Mutational analysis of a minibinder designed against competence protein ComK

Target, ComK from the Terrabacteria group: MVIRPAFDDDDQRNGSEIIRFDKTRIQNPFKVQKIIERSCKFYGNTYLGKKAETNRITGISSKPPILLTPLFPTYFFPTHSDRQNENIWLNMHYIESIKELKNRKCKVTFINNESIILHVSYHSLWHQYNNSIFYYYMVDKQSRMISKNPDQPIDYNKATLNVFEALTRYSLFEDK

Starting minibinder, 77 residues: MTIEERAAKLGKKAGDEIPDTTKLLMGLYMALNTGQWKKVKKIVEELFEKFKEKFGDKKPNEKQQFEDLLADIEEKI

Here is the predicted structure of the unmutated complex.
Amino acid sequence: MVIRPAFDDDDQRNGSEIIRFDKTRIQNPFKVQKIIERSCKFYGNTYLGKKAETNRITGISSKPPILLTPLFPTYFFPTHSDRQNENIWLNMHYIESIKELKNRKCKVTFINNESIILHVSYHSLWHQYNNSIFYYYMVDKQSRMISKNPDQPIDYNKATLNVFEALTRYSLFEDK
Amino acid sequence: MTIEERAAKLGKKAGDEIPDTTKLLMGLYMALNTGQWKKVKKIVEELFEKFKEKFGDKKPNEKQQFEDLLADIEEKI
């Protein structure tokens, strides 16, 4: 559901935290952006390639959402620029609601009833979420066009792997 | 642009300006991708009402785009 910076007792950034749909929290020594980059490589493309794909399909160039694999729900959107250390990646499919709070905070509630508080403006977060919904639509449109042409050689409908499990398992395995 | 592309782009633009429209936008996109034009009409009408409620007489170009789109959707039905 979430890939965010982790902090030690001195509020110093100490790797990343992955919050899974089953509510487990996984600490990781790698920074948030490293996790995303390794996950992209696992599915056979660079992170820059994934951003370019989003731009080609949707025209979105600023803080674009990415799709890790079309085989299962892996639409992730960033809360900030990917160059910023405070950036958080959210899985679009698990979000139930986004509520505005005081002091430029948001409460994100997920479909499993977990909630997190983000220090980001409501309109900025909503815009990023709406970008990911639009990207989902455009990819779904493309997929339906391919399904109407049965001579297409690619069948990715067999995806059974949970996105959070894939990110955790394979990101750690890419350390050679 | 096709009527489908116009509806999707206008929906995206409206959604950027009007928070809490997730269910409307997902419904619009699904109805567009499955050719359910009566449902597209209903959702675009609801988005247009929310747009008018938020912006009143502001943004006349977008208001005209809604009106033109609804007229063209009616011809599809």

The site was a mostly helical surface of ComK, with aromatic and aliphatic residues (Y122, W126, Y129, I133, F134, Y137) set among polar ones (H127, N130, N131, D140, K141, R144) and bordered by strand residues E96, I98 and K99. The binder faced it with helix 1, helix 2 and the loop between them. All structures and binding changes came from computer prediction, and none was measured in the lab. Each round mutated the reference, the best design up to that point, and was compared with it.

Round 1 tested N33→Q in binder helix 2, where the asparagine packed against target Y137, K141 and R144 and hydrogen-bonded to D140. Predicted affinity decreased sharply, and no reliable complex was obtained. Glutamine keeps the amide but adds a methylene, suggesting that the reach of this group mattered.

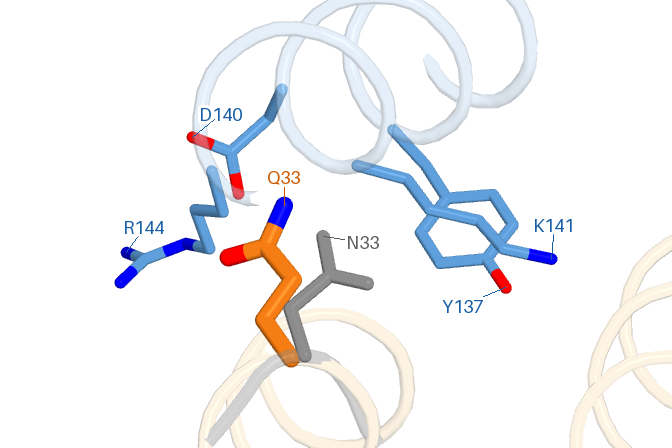
N33→Q overlaid on the reference pose near target Y137, D140, K141 and R144, with the old side chain gray, the new one orange and target residues blue. Each close-up shows one of several predicted models, with close polar atoms joined by dashes; some don't hold up in repeat predictions, and the text doesn't count them.

Round 2 replaced the same D140-bonded asparagine with methionine (N33→M). This was predicted to diminish binding greatly and left the binding mode uncertain. A thioether cannot donate a hydrogen bond to D140, which may explain the loss.

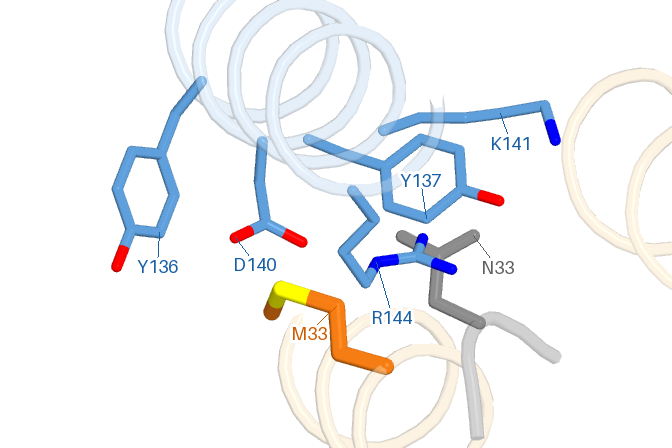
N33→M with target Y136, Y137, D140, K141 and R144.

In round 3, L32→D altered a helix 2 leucine that only grazed target Y137. Predicted affinity fell steeply, with no dependable pose. So marginal a contact does not explain the result; aspartate may instead have disturbed the binder's own helix or packing.

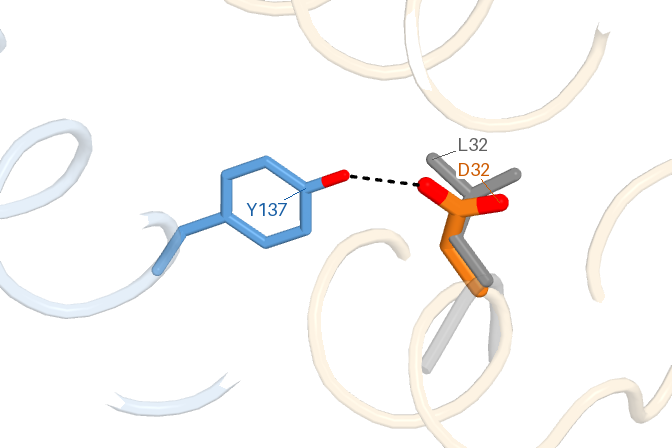
L32→D beside target Y137.

Round 4 combined K12→L with N33→F. The lysine, in binder helix 1, packed on target N130, N131 and F134, hydrogen-bonded to N131 and made a backbone hydrogen bond to N130, while the asparagine engaged D140 and its neighbors. The pair was predicted to diminish binding severely, and the complex could not be modelled with confidence. Both polar side chains had become hydrophobic, so either could have been responsible.

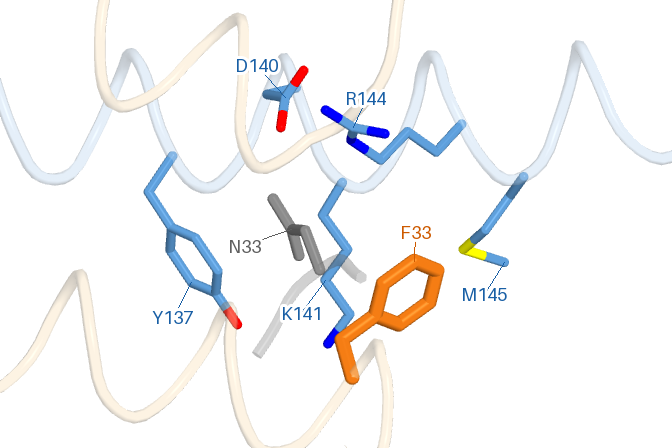
N33→F overlaid on the reference pose near target Y137, D140, K141, R144 and M145.

Round 5 changed the same two residues, partners of target N131 and D140, to K12→R and N33→D. A large decrease in predicted affinity followed, again without a credible pose. Arginine preserves charge but changes hydrogen-bond geometry, and aspartate would probably be repelled by D140. The effects were not separated.

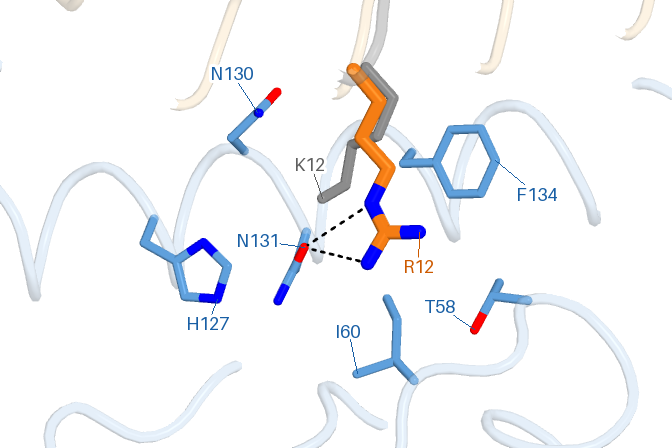
K12→R with target H127, N130, N131 and F134.

Round 6 paired P19→M in the binder loop with Y29→F in helix 2. The proline rested on target Y122 and W126, and the tyrosine on I133, F134 and Y137. Predicted affinity decreased. F29 kept the tyrosine's partners, M19 also reached H123, and binder T22 gained contact with W126. However, the backbone hydrogen bonds from binder K12 to N130 and binder G15 to W126 disappeared, as did the packing of binder M26 on Y136. A loop without its rigid proline may have let helix 1 shift, though the missing hydroxyl could also have contributed.

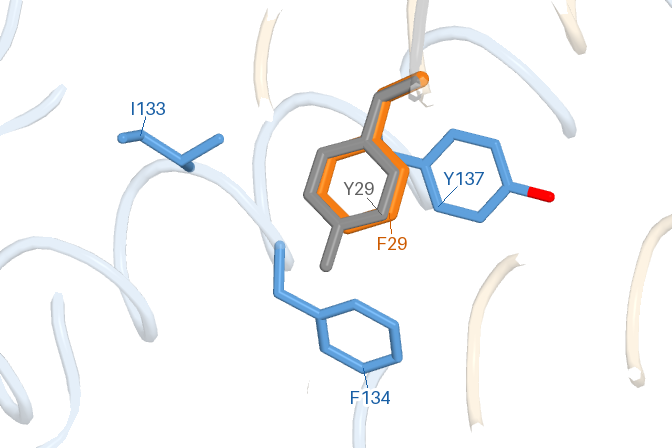
Y29→F with target I133, F134 and Y137, the old binder overlaid on the new pose.

Round 7 introduced K12→T and L32→W, replacing the lysine that lay against target N130, N131 and F134 and the leucine at the edge of Y137. The variant was predicted to diminish binding greatly and had no well-defined pose. Threonine may have been too short to reach N131, or tryptophan too bulky for position 32.

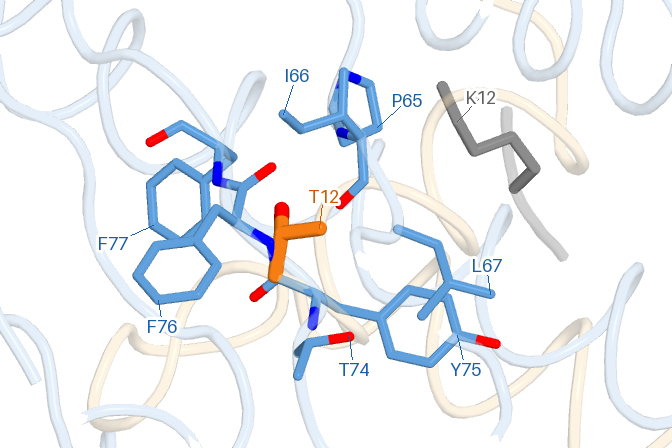
K12→T overlaid on the reference pose, with target P65, I66, L67 and T74 to F77.

In round 8, G15→H accompanied L32→I. The helix 1 glycine contacted target W126 through a backbone hydrogen bond, and the leucine was peripheral to Y137. Predicted affinity dropped markedly, and the binder could not be placed reliably. A rigid, polar ring may have fitted poorly beside W126, or β-branched isoleucine may have strained helix 2.

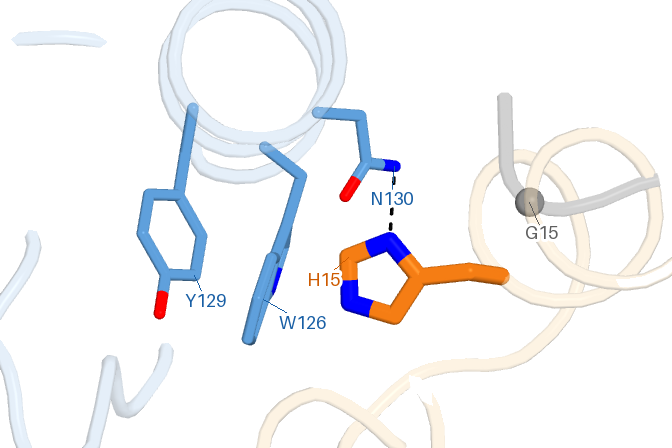
G15→H with target W126, Y129 and N130.

Round 9 tested K12→F alone, at the lysine contacting target N130, N131 and F134. The predicted decrease in affinity was large, and no trustworthy pose emerged. Phenylalanine could in principle pack on F134 but cannot hydrogen-bond to N131, so this position appeared to need more than hydrophobic contact.

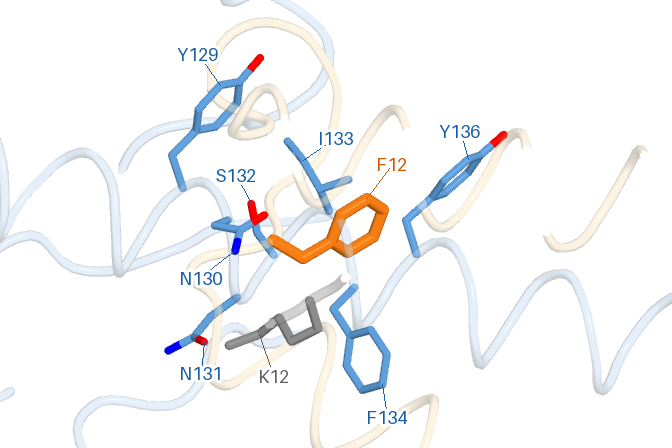
K12→F overlaid on the reference pose near target N130, N131, I133 and F134.

Round 10 made two mutations in binder helix 2, T22→N and M30→S. The threonine packed on target Y129 and I133, whereas the methionine had no persistent target contact. Together they were predicted to boost binding, and the variant became the reference. N22 packed on W126 and Y129 and hydrogen-bonded to Y129, S30 remained off the interface, and binder M26 lost contact with Y136. The new hydrogen bond was a plausible cause, but an indirect effect of S30 could not be excluded.

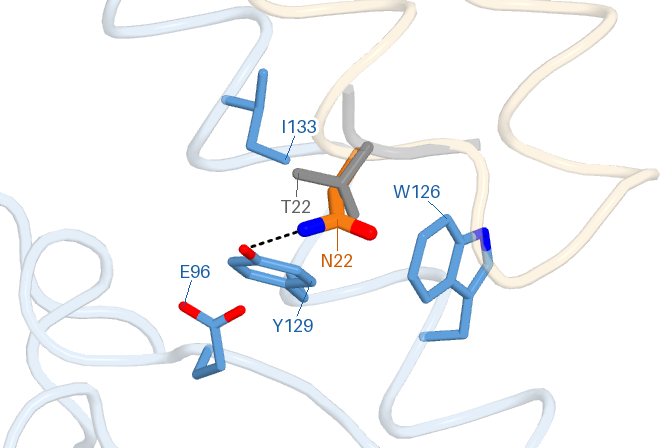
T22→N with target E96, W126, Y129 and I133.

Round 11 combined P19→I and N33→I, replacing the loop proline on target Y122 and W126 and the asparagine bonded to D140. Predicted affinity decreased substantially. I19 kept the proline's partners, and I33 packed on Y137, D140, K141 and R144 but made no hydrogen bond. A nonpolar group among these charges was probably unfavorable, and the loop may also have lost rigidity.

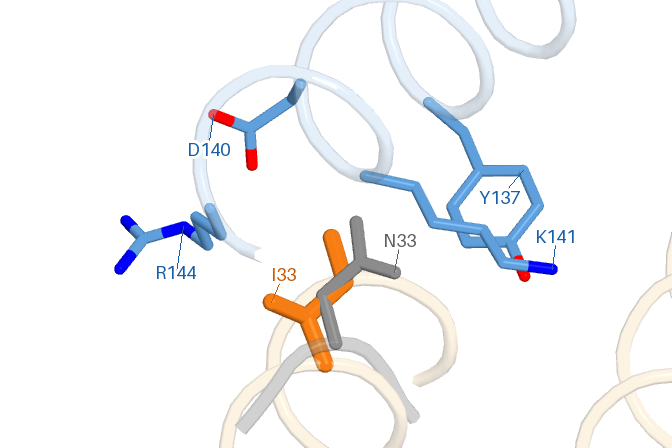
N33→I with target Y137, D140, K141 and R144.

In round 12, D16→R reversed the charge of a helix 1 residue that hydrogen-bonded to target H127 and N130. The mutation was predicted to diminish binding. R16 bonded to and packed on H127 but no longer engaged N130, and binder K12 lost its backbone bond to N130 and its packing on N130 and N131. A new hydrogen bond from binder N22 to the E96 backbone did not compensate. The short carboxylate seemed to help hold helix 1 against this polar patch.

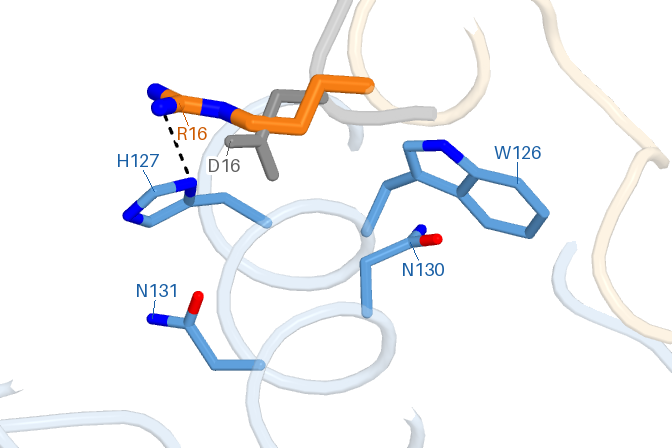
D16→R with target W126, H127, N130 and N131.

Round 13 changed adjacent binder loop residues, P19→L and D20→Y. In the reference, the proline packed on target Y122 and W126 and the aspartate hydrogen-bonded to Y122. Predicted affinity was much lower. L19 retained only Y122, and Y20 merely brushed I98, Y122 and W126. The larger side chains apparently gave up specific contacts without finding a snug fit.

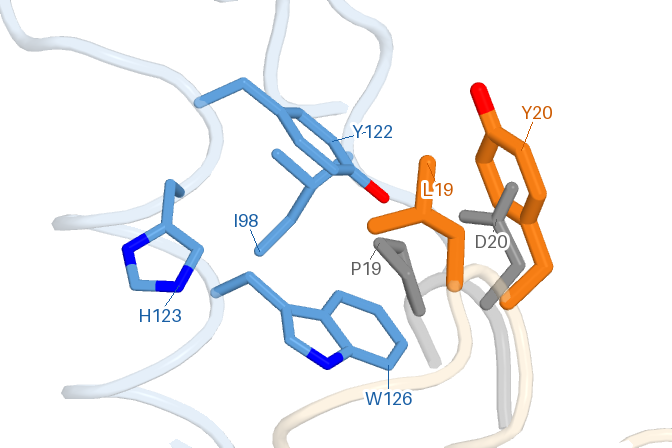
P19→L and D20→Y with target I98, Y122, H123 and W126.

Round 14 tested D20→L alone, at the aspartate bonded to target Y122. It was predicted to diminish binding strongly. Like the tyrosine, L20 made only glancing contact with I98, Y122 and W126. Replacing the aspartate was thus sufficient for a large predicted loss, probably because weak packing could not substitute for a polar interaction.

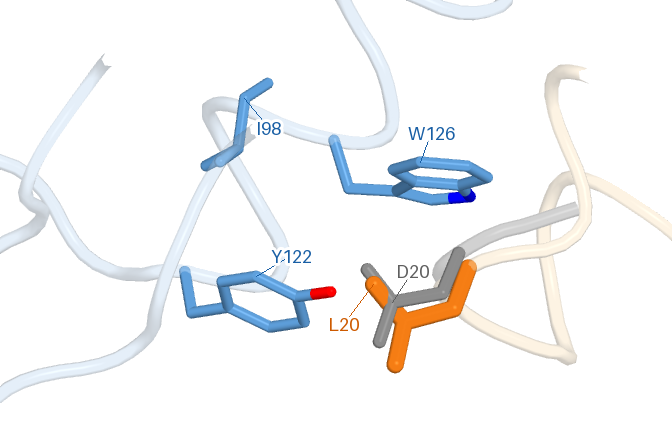
D20→L with target I98, Y122 and W126.

In round 15, N22→I replaced the binder asparagine that packed on target W126 and Y129 and hydrogen-bonded to Y129. Predicted affinity decreased. I22 packed on both rings and on I133 but formed no hydrogen bond. As the original threonine was also β-branched and lacked this bond, the result suggested that an unbranched amide suited the position better.

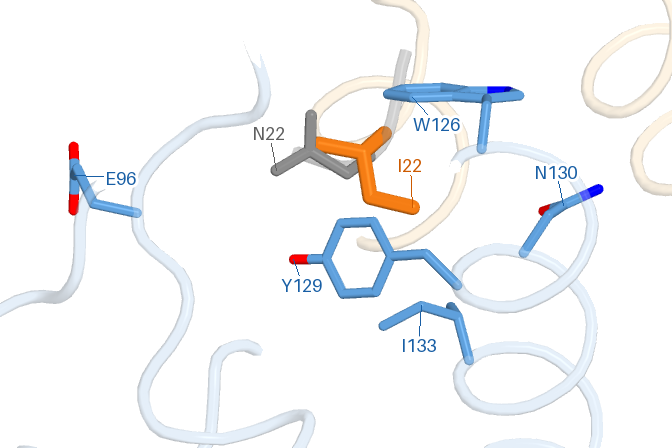
N22→I with target E96, W126, Y129, N130 and I133.

Round 16 tested A8→T in binder helix 1, where the alanine packed on target Y137. Predicted affinity increased, and the mutation was carried into the reference. T8 packed on F134, binder M26 reached Y137, and binder N33 exchanged its packing on Y137 for a hydrogen bond to that residue's backbone. Binder K12 lost its packing on N130, and binder N22 its bond to Y129, so that bond was evidently not indispensable. The somewhat larger side chain may have seated the helices better around F134 and Y137, although the mixed contact changes gave no single explanation.

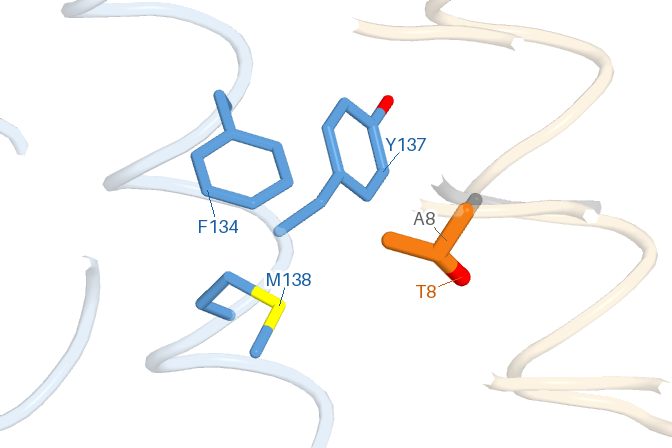
A8→T with target F134, Y137 and M138.

Round 17 introduced N33→Y, at a residue now hydrogen-bonded to target D140 and the Y137 backbone and packed on K141. This was predicted to diminish binding greatly, leaving no reliable pose. Tyrosine can donate a hydrogen bond, but its hydroxyl probably lay too far out to reproduce those of the compact amide.

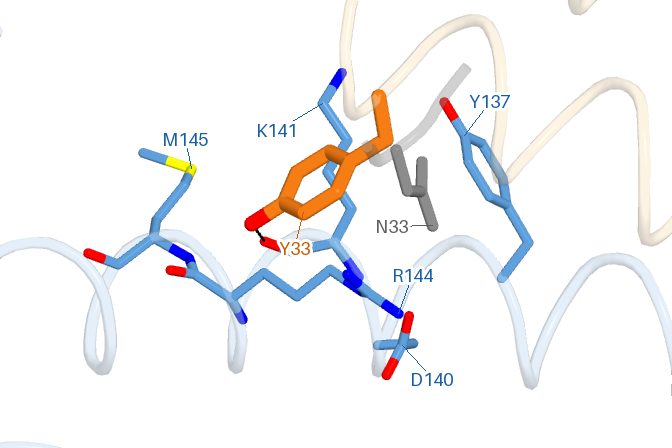
N33→Y with target Y137, D140, K141, R144 and M145.

In round 18, G15→M added a side chain to the helix 1 position whose backbone bonded to target W126. The mutation was predicted to boost binding and was retained. M15 kept the backbone bond and packed on W126, Y129, N130 and I133. Binder T8 gained packing and a hydrogen bond with Y137, and binder D20 traded its bond to Y122 for a salt bridge with K99. Binder K12 no longer packed on N131, nor binder P19 on W126. Flexible, nonpolar methionine probably filled space left empty by glycine, in a way that the histidine of round 8 may have been unable to, and it should also stabilize the helix.

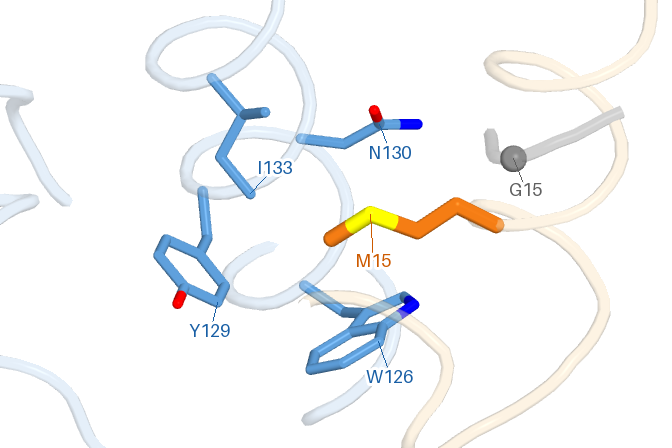
G15→M with target W126, Y129, N130 and I133.

The best design overall carried A8→T, G15→M, T22→N and M30→S. Its predicted affinity was far higher than that of the starting design, and its interface was modelled with confidence. In this model, binder N22 was again hydrogen-bonded to target Y129, and binder K23 formed a salt bridge with E96.

Final minibinder: MTIEERATKLGKKAMDEIPDTNKLLMGLYSALNTGQWKKVKKIVEELFEKFKEKFGDKKPNEKQQFEDLLADIEEKI

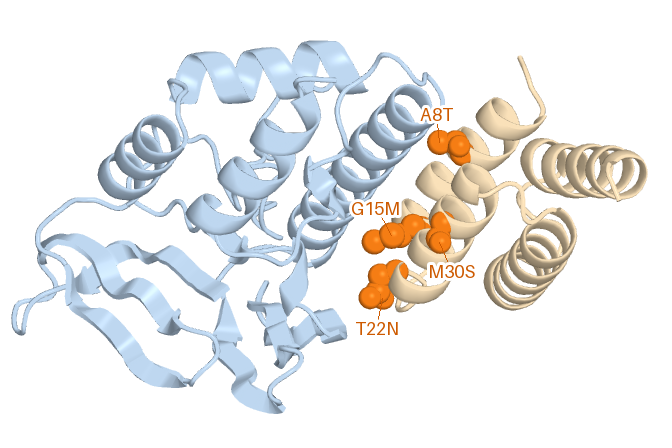
The final complex, with the target pale blue, the binder pale orange and side chains that differ from the start as orange spheres.

Overall, the predictions favored a binder that covered the hydrophobic center of the ComK site and met its margins with polar groups of matching length. In the center, they favored a flexible nonpolar side chain at binder position 15 against target W126, Y129 and I133, a small hydroxyl-bearing residue at 8 beside F134 and Y137, and an amide at 22 next to Y129. Binder M26 and Y29 completed the packing over I133, although neither was tested alone. At the margins, the favored binder residues were K12 for target N131, D16 for H127 and N130, D20 for Y122 or K99, and especially N33 for D140, where every variant carrying a replacement had much lower predicted affinity. The predictions argued against making these polar positions hydrophobic, reversing the charge at 16, or lengthening the amide at 33. They also favored leaving binder P19 and L32 in place, though most of that evidence came from paired mutations.